# Side-chain changes in an antibody against an acidic helical site

An acidic protein surface poses a chemical problem: its carboxylates need polar partners when removed from water, while the nonpolar groups between them need close packing. The site studied here combined both on the helices and C-terminal tail of a Chloropicon target, a nascent polypeptide-associated complex subunit alpha-like UBA domain-containing protein. All structures and binding outcomes were computed, and none came from experiment.

Target sequence, possibly a single domain: MGSHEGEVRDDSNKESQQAAQALERVTDHVEERQLDENKVHKAMVALAEADKANREAQRKREKELAAVKISAEDVEVIANEFAIDKKAAELRLREMKGDLEAALKSYFD

Starting antibody Fv: VH: EVQLVESGGGLIQPGGSLRLSCAASGLTISKSVMHWVRQAPGKGLEWVSVLVSSSYISYADSVKGRFTISRNNSKNTLYLQMNSLRAEDTAIYYCARRESIEKFSWGQGTLVTVSS VL: DIQMTQSPSSVSASVGDRVTITCRASQGISKYLAWYQQKPGKAPQLLIYAASSLQSGVPPRFSGSGSGTDFTLTITSLQPEDFASYYCQQTKSLLRLTFGGGTKVEIK

A model of the two together, with the target as the first chain:
């Protein structure tokens, strides 16, 4: 229980040498960990930049598609003629720039 | 099962007018691509008109300006208004609907005779 | 527009004969071709869709072949009920239907 305390206090020359070695070892370990953390940081930044670019491209495409003027009646016809849901029919019509003839033709080879 | 029943055919003089009807069951006309096709006696099949939606209607050159395709959605009925009829418009008139990408459904037809 | 050229315009044949009818499209239509049989006073009845697929209830003596621009309907053993007119139709264009000129198969 009390055997921790008194052993280290009065050896100043040995303590100084042990502290210098410990400091040197800590310094080396910090430098090695810093380099590893720099590699991880660069990788995380690259991944974040790629993810940001992908999200921006997606938003741009979605905005461009949403701006296409389409007829709800035309969406219903495409959905019914090809037995697909309205969301898919709407997307195809937007991809064809609202051109009903082009959208209908796109379902054929 | 899709059924298409044409009516309204008859004998009419040249220059006259007639309206054909196509009553549909087993499909919703307002959501369907609908066609009129005709066949003159002893002749082949000739496409007349298509109604895709209010934004897309088309006609064969031989009937442009004289015929009008339309529908009444509450009655689920397709129409062909035929004006300025000519002898060469004499035919059996069929309505037709694409049943799938490869198939069509047809009615039994209604006869229009244009004769003086 | 896709023009359909059908031949022959008529053929005289006997029961048991093999009859071949051809249809040519003015441009490629892949497999999107149908064959119809029409008897006097009746609406056209579908025989073959997608160039080679037999409609339900159609006897196996009817067969279709071809793709692209050249198509054939074959009746391998003509029966009395097969004396009729036959038409091809391209089904690639949704917005305008075009048909071959027809082939009348008559008893010899």
């Amino acid at each position: 229980m009390g055997s921790h305390e008194g052993e280290v206090r009065d050896d100043s020359n040995k303590e100084s040498q042990q502290a210098a070695q410990a400091l040197e070892r800590v310094t080396d370990h910090v430098e090695e960990r810093q380099l590893d953390e720099n590699k991880v940081h660069k990788a995380m930044v690259a991944l974040a930049e790629a993810d940001k670019a992908n999200r921006e491209a997606q938003r741009k495409r979605e905005k461009e598609l949403a701006a296409v003027k389409i007829s709800a009646e035309d969406v219903e016809v495409i959905a019914n003629e090809f037995a697909i849901d309205k969301k898919a029919a709407e997307l195809r019509l937007r991809e064809m720039k609202g051109d009903l003839e082009a959208a209908l033709k796109s379902y054929f080879d | 099962e899709v059924q298409l029943v044409e009516s309204g055919g008859g004998l009419i003089q040249p220059g006259g007018s007639l309206r054909l009807s196509c009553a549909a069951s087993g499909l919703t006309i307002s959501k369907s691509v609908m066609h009129w096709v005709r066949q003159a006696p002893g002749k082949g099949l000739e496409w007349v008109s298509v109604l895709v939606s209010s934004s897309y209607i088309s006609y064969a050159d031989s009937v442009k300006g004289r015929f009008t395709i339309s529908r009444n959605n509450s009655k689920n009925t397709l129409y062909l208004q035929m004006n300025s009829l000519r002898a060469e418009d004499t035919a059996i008139y069929y309505c037709a609907r694409r049943e799938s990408i490869e198939k069509f459904s047809w009615g039994q037809g209604t006869l229009v005779t244009v004769s003086s | 527009d896709i023009q359909m050229t059908q031949s022959p315009s008529s053929v005289s044949a006997s029961v048991g004969d093999r009859v071949t009818i051809t249809c040519r499209a003015s441009q490629g239509i892949s497999k999107y071709l149908a064959w119809y049989q029409q008897k006097p006073g009746k609406a056209p009845q579908l025989l073959i869709y997608a160039a080679s697929s037999l409609q339900s209830g159609v006897p196996p003596r009817f067969s279709g072949s071809g793709s692209g621009t050249d198509f054939t309907l074959t009746i391998t053993s003509l029966q009395p009920e097969d004396f009729a007119s036959y038409y091809c139709q391209q089904t690639k264009s949704l917005l305008r239907l075009t048909f071959g000129g027809g082939t009348k198969v008559e008893i010899k």

Numbering runs sequentially along each chain. H: and L: mark the antibody's heavy and light chains, and unprefixed residues belong to the target. Each design was compared with its parent, the best design up to that point.

## Histidine in place of H:Val33

Histidine in place of H:Val33 was strongly disfavored by the calculation. This CDR-H1 valine had packed against Glu81 and made a backbone hydrogen bond to it. The variant had no reliable binding geometry, so a poor fit of the polar ring could only be inferred.

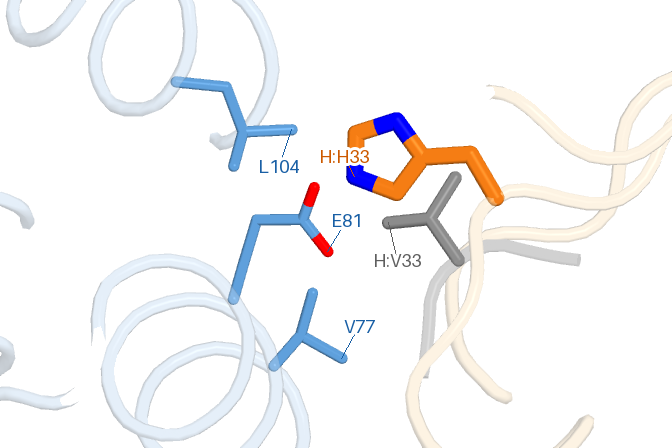
Histidine in place of H:Val33 near Val77, Glu81 and Leu104, with the old side chain gray, the new one orange and target residues blue. Each close-up shows one of several predicted models, with close polar atoms joined by dashes; the text follows the consensus of the predictions, so the two can differ.

## Changes at H:Val52, H:Ser53, H:Ile101 and L:Leu94

Leucine in place of H:Val52, tyrosine in place of H:Ser53, valine in place of H:Ile101 and isoleucine in place of L:Leu94 together gave a large predicted loss. The original residues had contacted Leu100, the Glu73/Asp74 pair, Phe108 and the Phe82/Leu104/Phe108 patch, respectively. The complex could not be modelled with confidence, and no single change could be blamed.

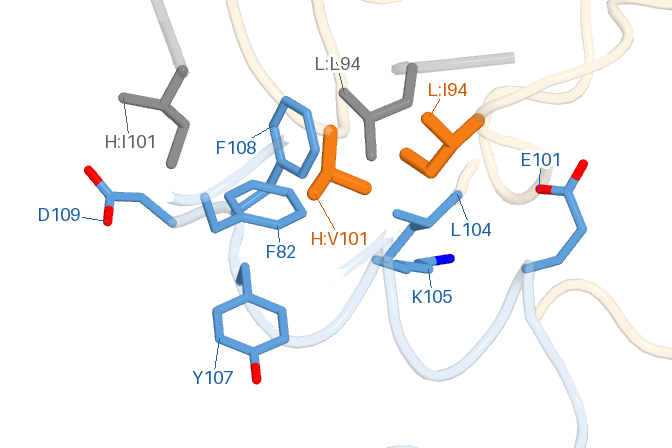
Isoleucine in place of L:Leu94 and valine in place of H:Ile101, with Phe82, Leu104 and Phe108.

## Proline in place of H:Ser55

With proline in place of H:Ser55, the design ranked far lower. The CDR-H2 serine had hydrogen-bonded to Asp74. Proline offers no donor and restricts the backbone, either of which might have mattered, but the variant's placement was too uncertain to tell.

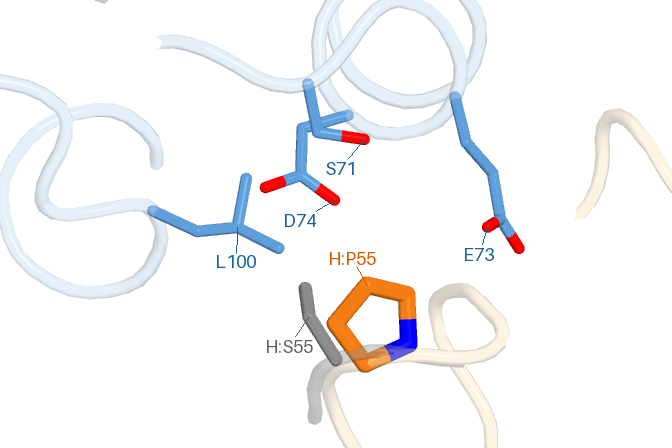
Proline in place of H:Ser55, overlaid on the parent's pose near Glu73 and Asp74.

## Isoleucine in place of H:Val33

Isoleucine in place of H:Val33 produced a predicted gain and was carried forward. The backbone hydrogen bond to Glu81 disappeared, but packing extended from Glu81 to Val77 and Leu104. A slightly longer aliphatic group probably suited this nonpolar surface in a way that histidine had not.

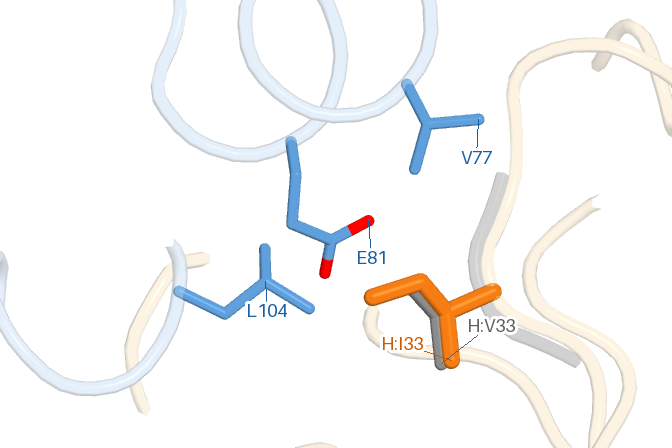
Isoleucine in place of H:Val33, with Val77, Glu81 and Leu104.

## Isoleucine in place of L:Thr91

Isoleucine in place of L:Thr91 was predicted to be tolerated, without displacing the parent. Both residues only grazed Phe108 from CDR-L3, so the added hydrophobicity apparently found little to cover.

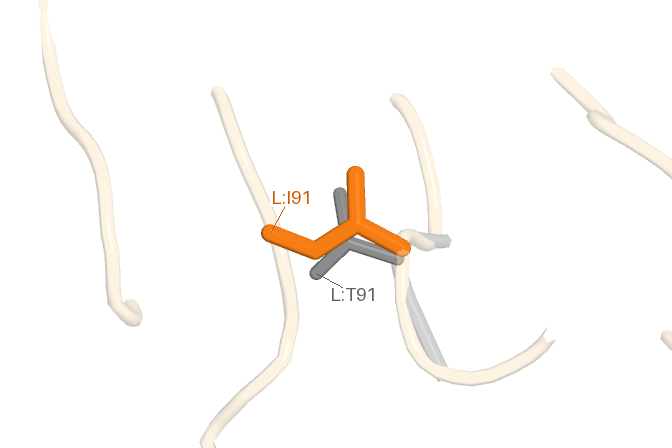
Isoleucine in place of L:Thr91, with no target residue near enough to be drawn.

## Tyrosine in place of H:Ser54

Tyrosine in place of H:Ser54 was far inferior by the score. The backbone hydrogen bond to Glu73 survived, while the side-chain bond gave way to packing. Elsewhere, H:Val52 reached Val77 and H:Lys31 lost its salt bridge to Glu76. A bulky ring beside the carboxylate may have shifted the loop, although these contacts did not fully explain the size of the loss.

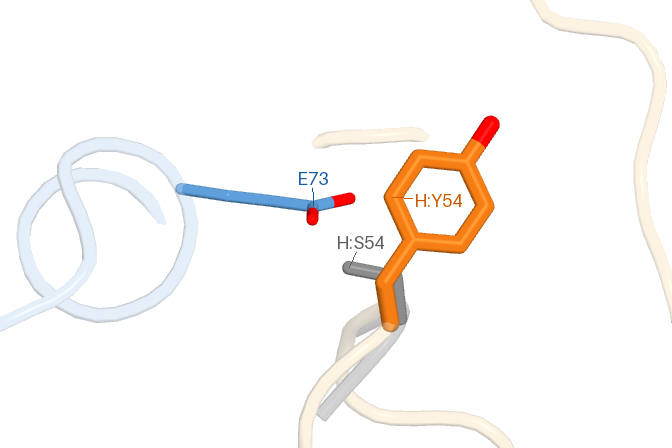
Tyrosine in place of H:Ser54, beside Glu73.

## Valine in place of H:Ile101

Valine in place of H:Ile101 ranked level with the parent and was not kept. In this parent, the CDR-H3 isoleucine lay against Phe82, whereas valine touched both Phe82 and Phe108. Either branched side chain seemed adequate for these rings.

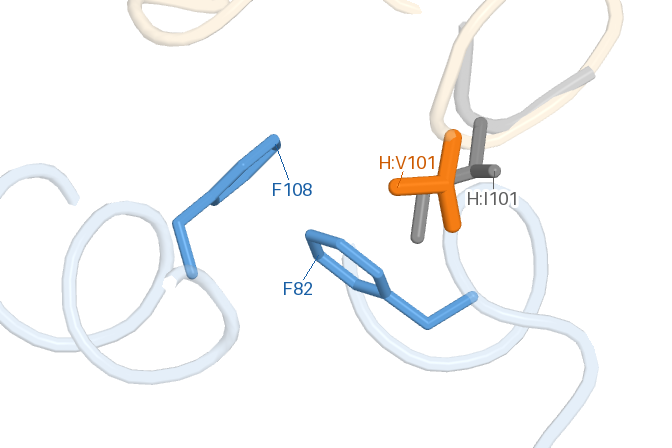
Valine in place of H:Ile101, with Phe82 and Phe108.

## Serine in place of H:Arg98

The design with serine in place of H:Arg98 was favored by the calculation and became the parent. Arginine had made only glancing contact with Glu81 and Phe108, whereas serine hydrogen-bonded to Glu81. L:Leu94 also exchanged packing on Leu104 for packing on Glu81. Removing a long, poorly engaged side chain may have let CDR-H3 settle against the target.

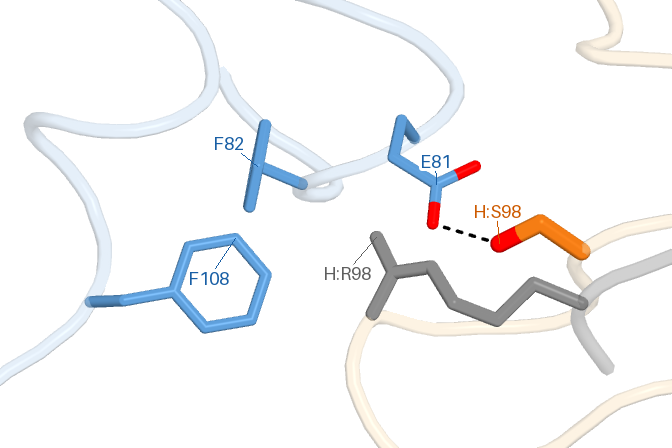
Serine in place of H:Arg98, with Glu81, Phe82 and Phe108.

## Asparagine in place of H:Ser100

Asparagine in place of H:Ser100 was neutral in the calculation, and the parent was retained. Like the hydroxyl before it, the amide stayed at the fringe of Glu81 and formed no hydrogen bond to it.

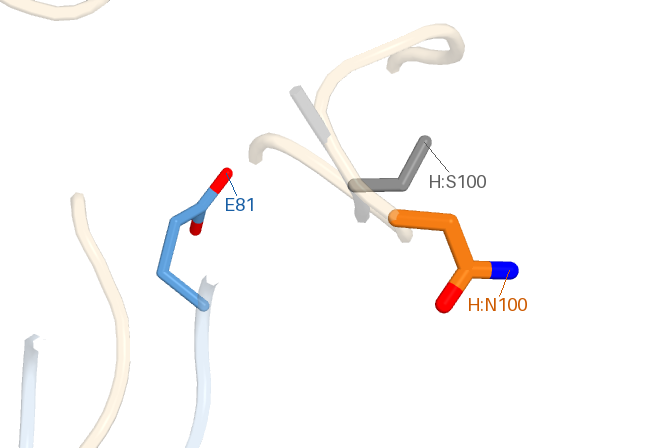
Asparagine in place of H:Ser100, near Glu81.

## Valine in place of H:Ile101, alongside H:Ser98

In the newer parent, valine in place of H:Ile101 again left the ranking essentially unchanged and was set aside. Both residues packed against Phe82 and Phe108. L:Tyr32 lost its hydrogen bond to Asp109 at no evident cost.

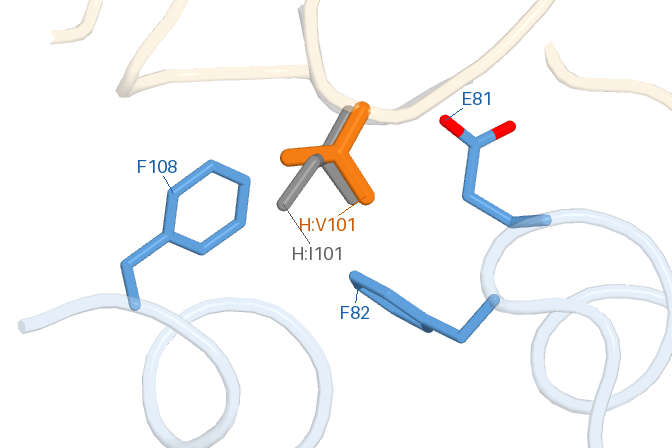
Valine in place of H:Ile101, with Glu81, Phe82 and Phe108.

## Changes at H:Ser30, H:Lys31, H:Ser98 and L:Leu94

Methionine in place of H:Ser30, tryptophan in place of H:Lys31, isoleucine in place of H:Ser98 and histidine in place of L:Leu94 were jointly predicted to be very damaging. Methionine, like serine, scarcely reached Val77. Tryptophan added packing on Glu73 but gave up the Glu76 salt bridge, and isoleucine lost the Glu81 hydrogen bond. Histidine kept Phe108 and traded Glu81 for Phe82, while L:Tyr32 lost Asp109. Bulk replacing polar partners near carboxylates was a plausible cause, but no change was isolated.

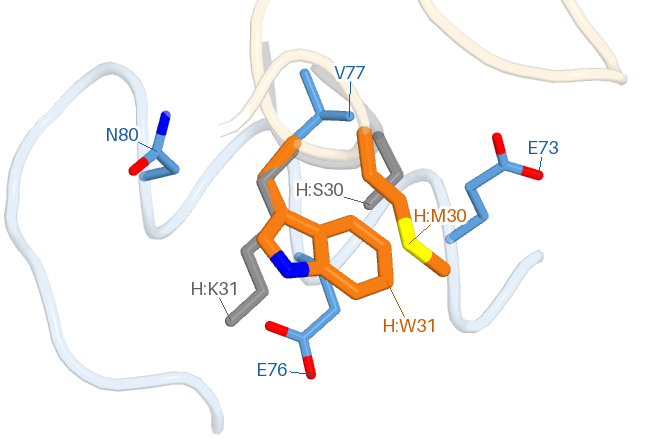
Tryptophan in place of H:Lys31 and methionine in place of H:Ser30, with Glu73, Glu76, Val77 and Asn80.

## Serine in place of H:Arg97

Serine in place of H:Arg97 brought neither a predicted gain nor a loss, so arginine stayed. It had only brushed Asn80 in this parent, and serine made no persistent contact. H:Lys31 lost its Glu76 salt bridge, suggesting that this ion pair was dispensable.

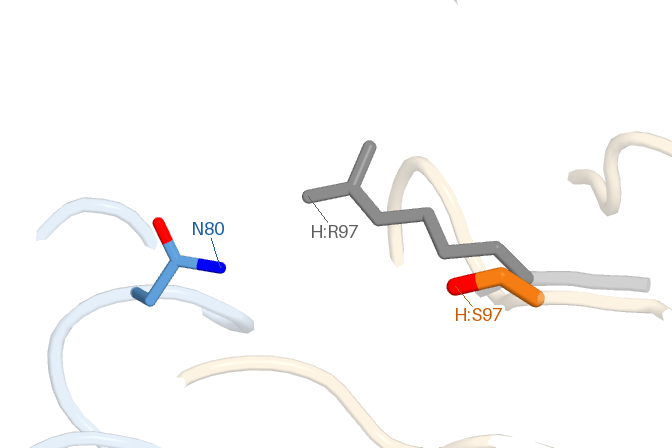
Serine in place of H:Arg97, near Asn80.

## Proline in place of H:Ser98

Proline in place of H:Ser98 scored on a par with the parent and was not adopted. The serine's hydrogen bond and the packing of L:Leu94 on Glu81 were lost, but Glu81 gained a backbone hydrogen bond from H:Ile33 and a salt bridge from H:Arg97. These may have compensated, and compactness at H:98 seemed more important than the hydroxyl itself.

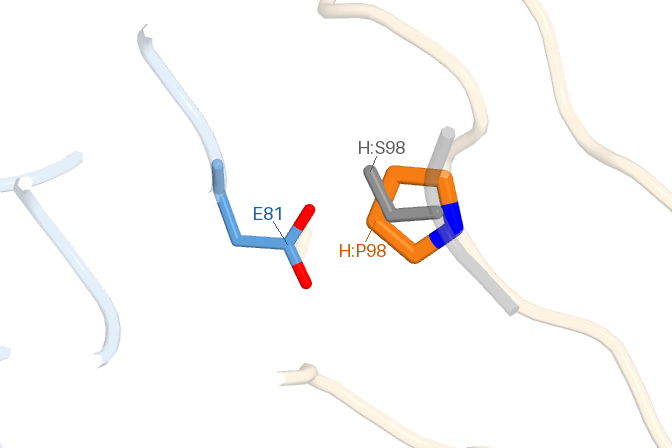
Proline in place of H:Ser98, beside Glu81.

## Changes at H:Ser32, H:Tyr56, H:Glu102 and L:Ser93

Tyrosine in place of H:Ser32, leucine in place of H:Tyr56, serine in place of H:Glu102 and glycine in place of L:Ser93 together ranked higher, and all were carried forward. H:Tyr32 packed on Asn80, and H:Leu56 on Leu100 and Glu101, where their predecessors had made only marginal contact. The other two positions remained out of steady contact, although removing a glutamate may have eased repulsion from the acidic target.

H:Ile101 gained packing and a backbone-to-backbone hydrogen bond with Glu81, and L:Leu94 regained Leu104. H:Lys31 lost packing on Asn80, H:Ser54 its side-chain bond to Glu73, and L:Tyr32 its packing on Asp109. The predicted gain could be credited only to the group.

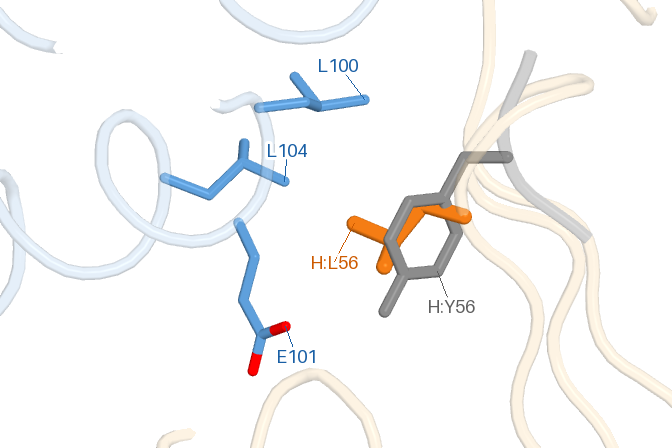
Leucine in place of H:Tyr56, with Leu100, Glu101 and Leu104.

## Arginine in place of H:Lys31

Arginine in place of H:Lys31 was equivalent by the score, and lysine was kept. Both long cationic side chains lay against Glu76, and the backbone hydrogen bond to Asn80 persisted.

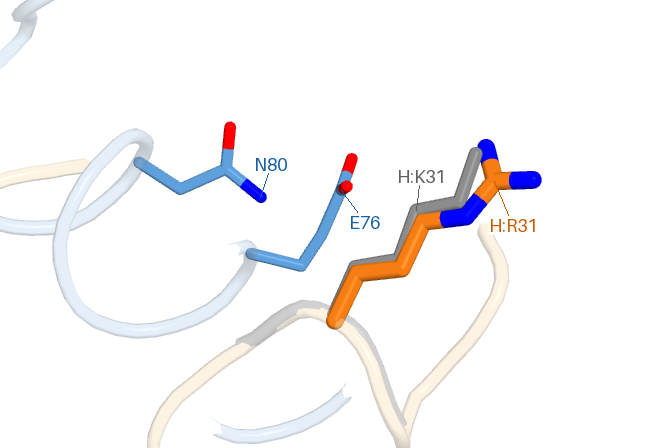
Arginine in place of H:Lys31, with Glu76 and Asn80.

## Tryptophan in place of L:Ser30

Tryptophan in place of L:Ser30 was tolerated in the prediction but not retained. The CDR-L1 serine's hydrogen bond to Asp109 vanished, and the indole found no lasting contact. A bond to this terminal, probably exposed residue seemed to contribute little.

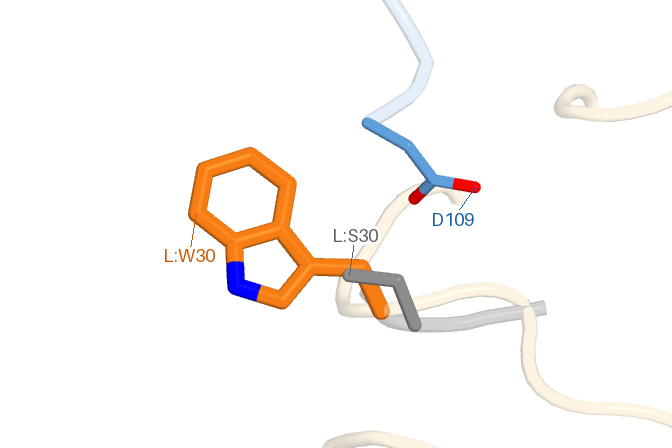
Tryptophan in place of L:Ser30, near Asp109.

## Changes at H:Tyr32, H:Ser53, H:Leu56 and H:Ile101

Leucine in place of H:Tyr32, arginine in place of H:Ser53, lysine in place of H:Leu56 and tryptophan in place of H:Ile101 were, in combination, heavily disfavored by the calculation. Leucine lost Asn80, and lysine largely withdrew from Leu100 and Glu101. Arginine formed a salt bridge to Asp74, but framework H:Arg71 lost its own to Glu73. Tryptophan reached Tyr107 while giving up Glu81.

H:Ile33 also left Glu81 and H:Lys31 left Glu76, although H:Val52 gained Val77 and L:Leu95 gained Leu104. The new contacts apparently failed to offset the disruption, whose source could not be isolated.

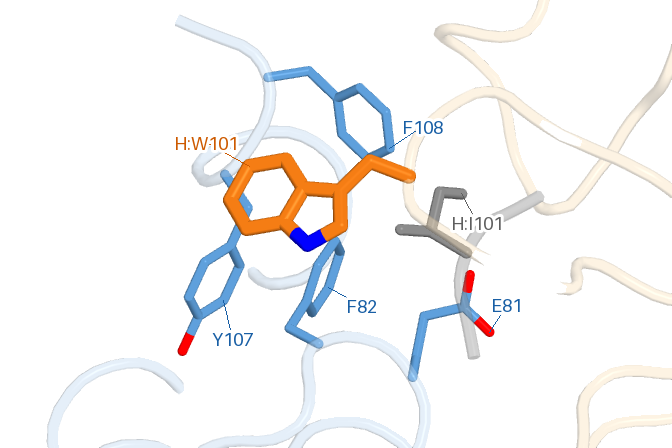
Tryptophan in place of H:Ile101, with Glu81, Phe82, Tyr107 and Phe108.

## The best design and what the predictions favored

The best design carried H:Tyr32, H:Ile33, H:Leu56, H:Ser98, H:Ser102 and L:Gly93. It ranked far higher than the start, and its interface was predicted with confidence.

Final sequence: VH: EVQLVESGGGLIQPGGSLRLSCAASGLTISKYIMHWVRQAPGKGLEWVSVLVSSSLISYADSVKGRFTISRNNSKNTLYLQMNSLRAEDTAIYYCARSESISKFSWGQGTLVTVSS VL: DIQMTQSPSSVSASVGDRVTITCRASQGISKYLAWYQQKPGKAPQLLIYAASSLQSGVPPRFSGSGSGTDFTLTITSLQPEDFASYYCQQTKGLLRLTFGGGTKVEIK

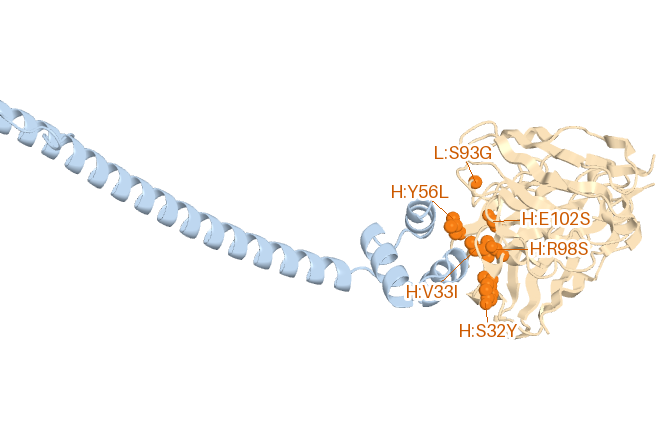
The final complex, with the target pale blue, the binder pale orange and side chains that differ from the start as orange spheres.

The predictions favored aliphatic packing on the nonpolar parts of this acidic site: isoleucine at H:33 against Val77 and Glu81, and isoleucine or valine at H:101 against Phe82 and Phe108. H:Val52 and H:Leu56 covered Leu100, L:Leu94 covered Leu104 and Phe108, and L:Tyr32 and L:Lys92 also lay against Phe108, though none of these was tested alone.

Near the carboxylates, the calculation favored compact residues: the serines at H:53 to H:55 by Glu73 and Asp74, supported by H:Arg71, and serine or proline at H:98 by Glu81. Lysine or arginine suited H:31 beside Glu76, with H:Tyr32 resting on Asn80.

The clearest changes to avoid were histidine at H:33, tyrosine at H:54 and proline at H:55. Combinations that placed bulky residues at H:31, H:53 or H:101 also ranked far lower. Overall, predicted binding appeared to depend more on close fit than on added positive charge.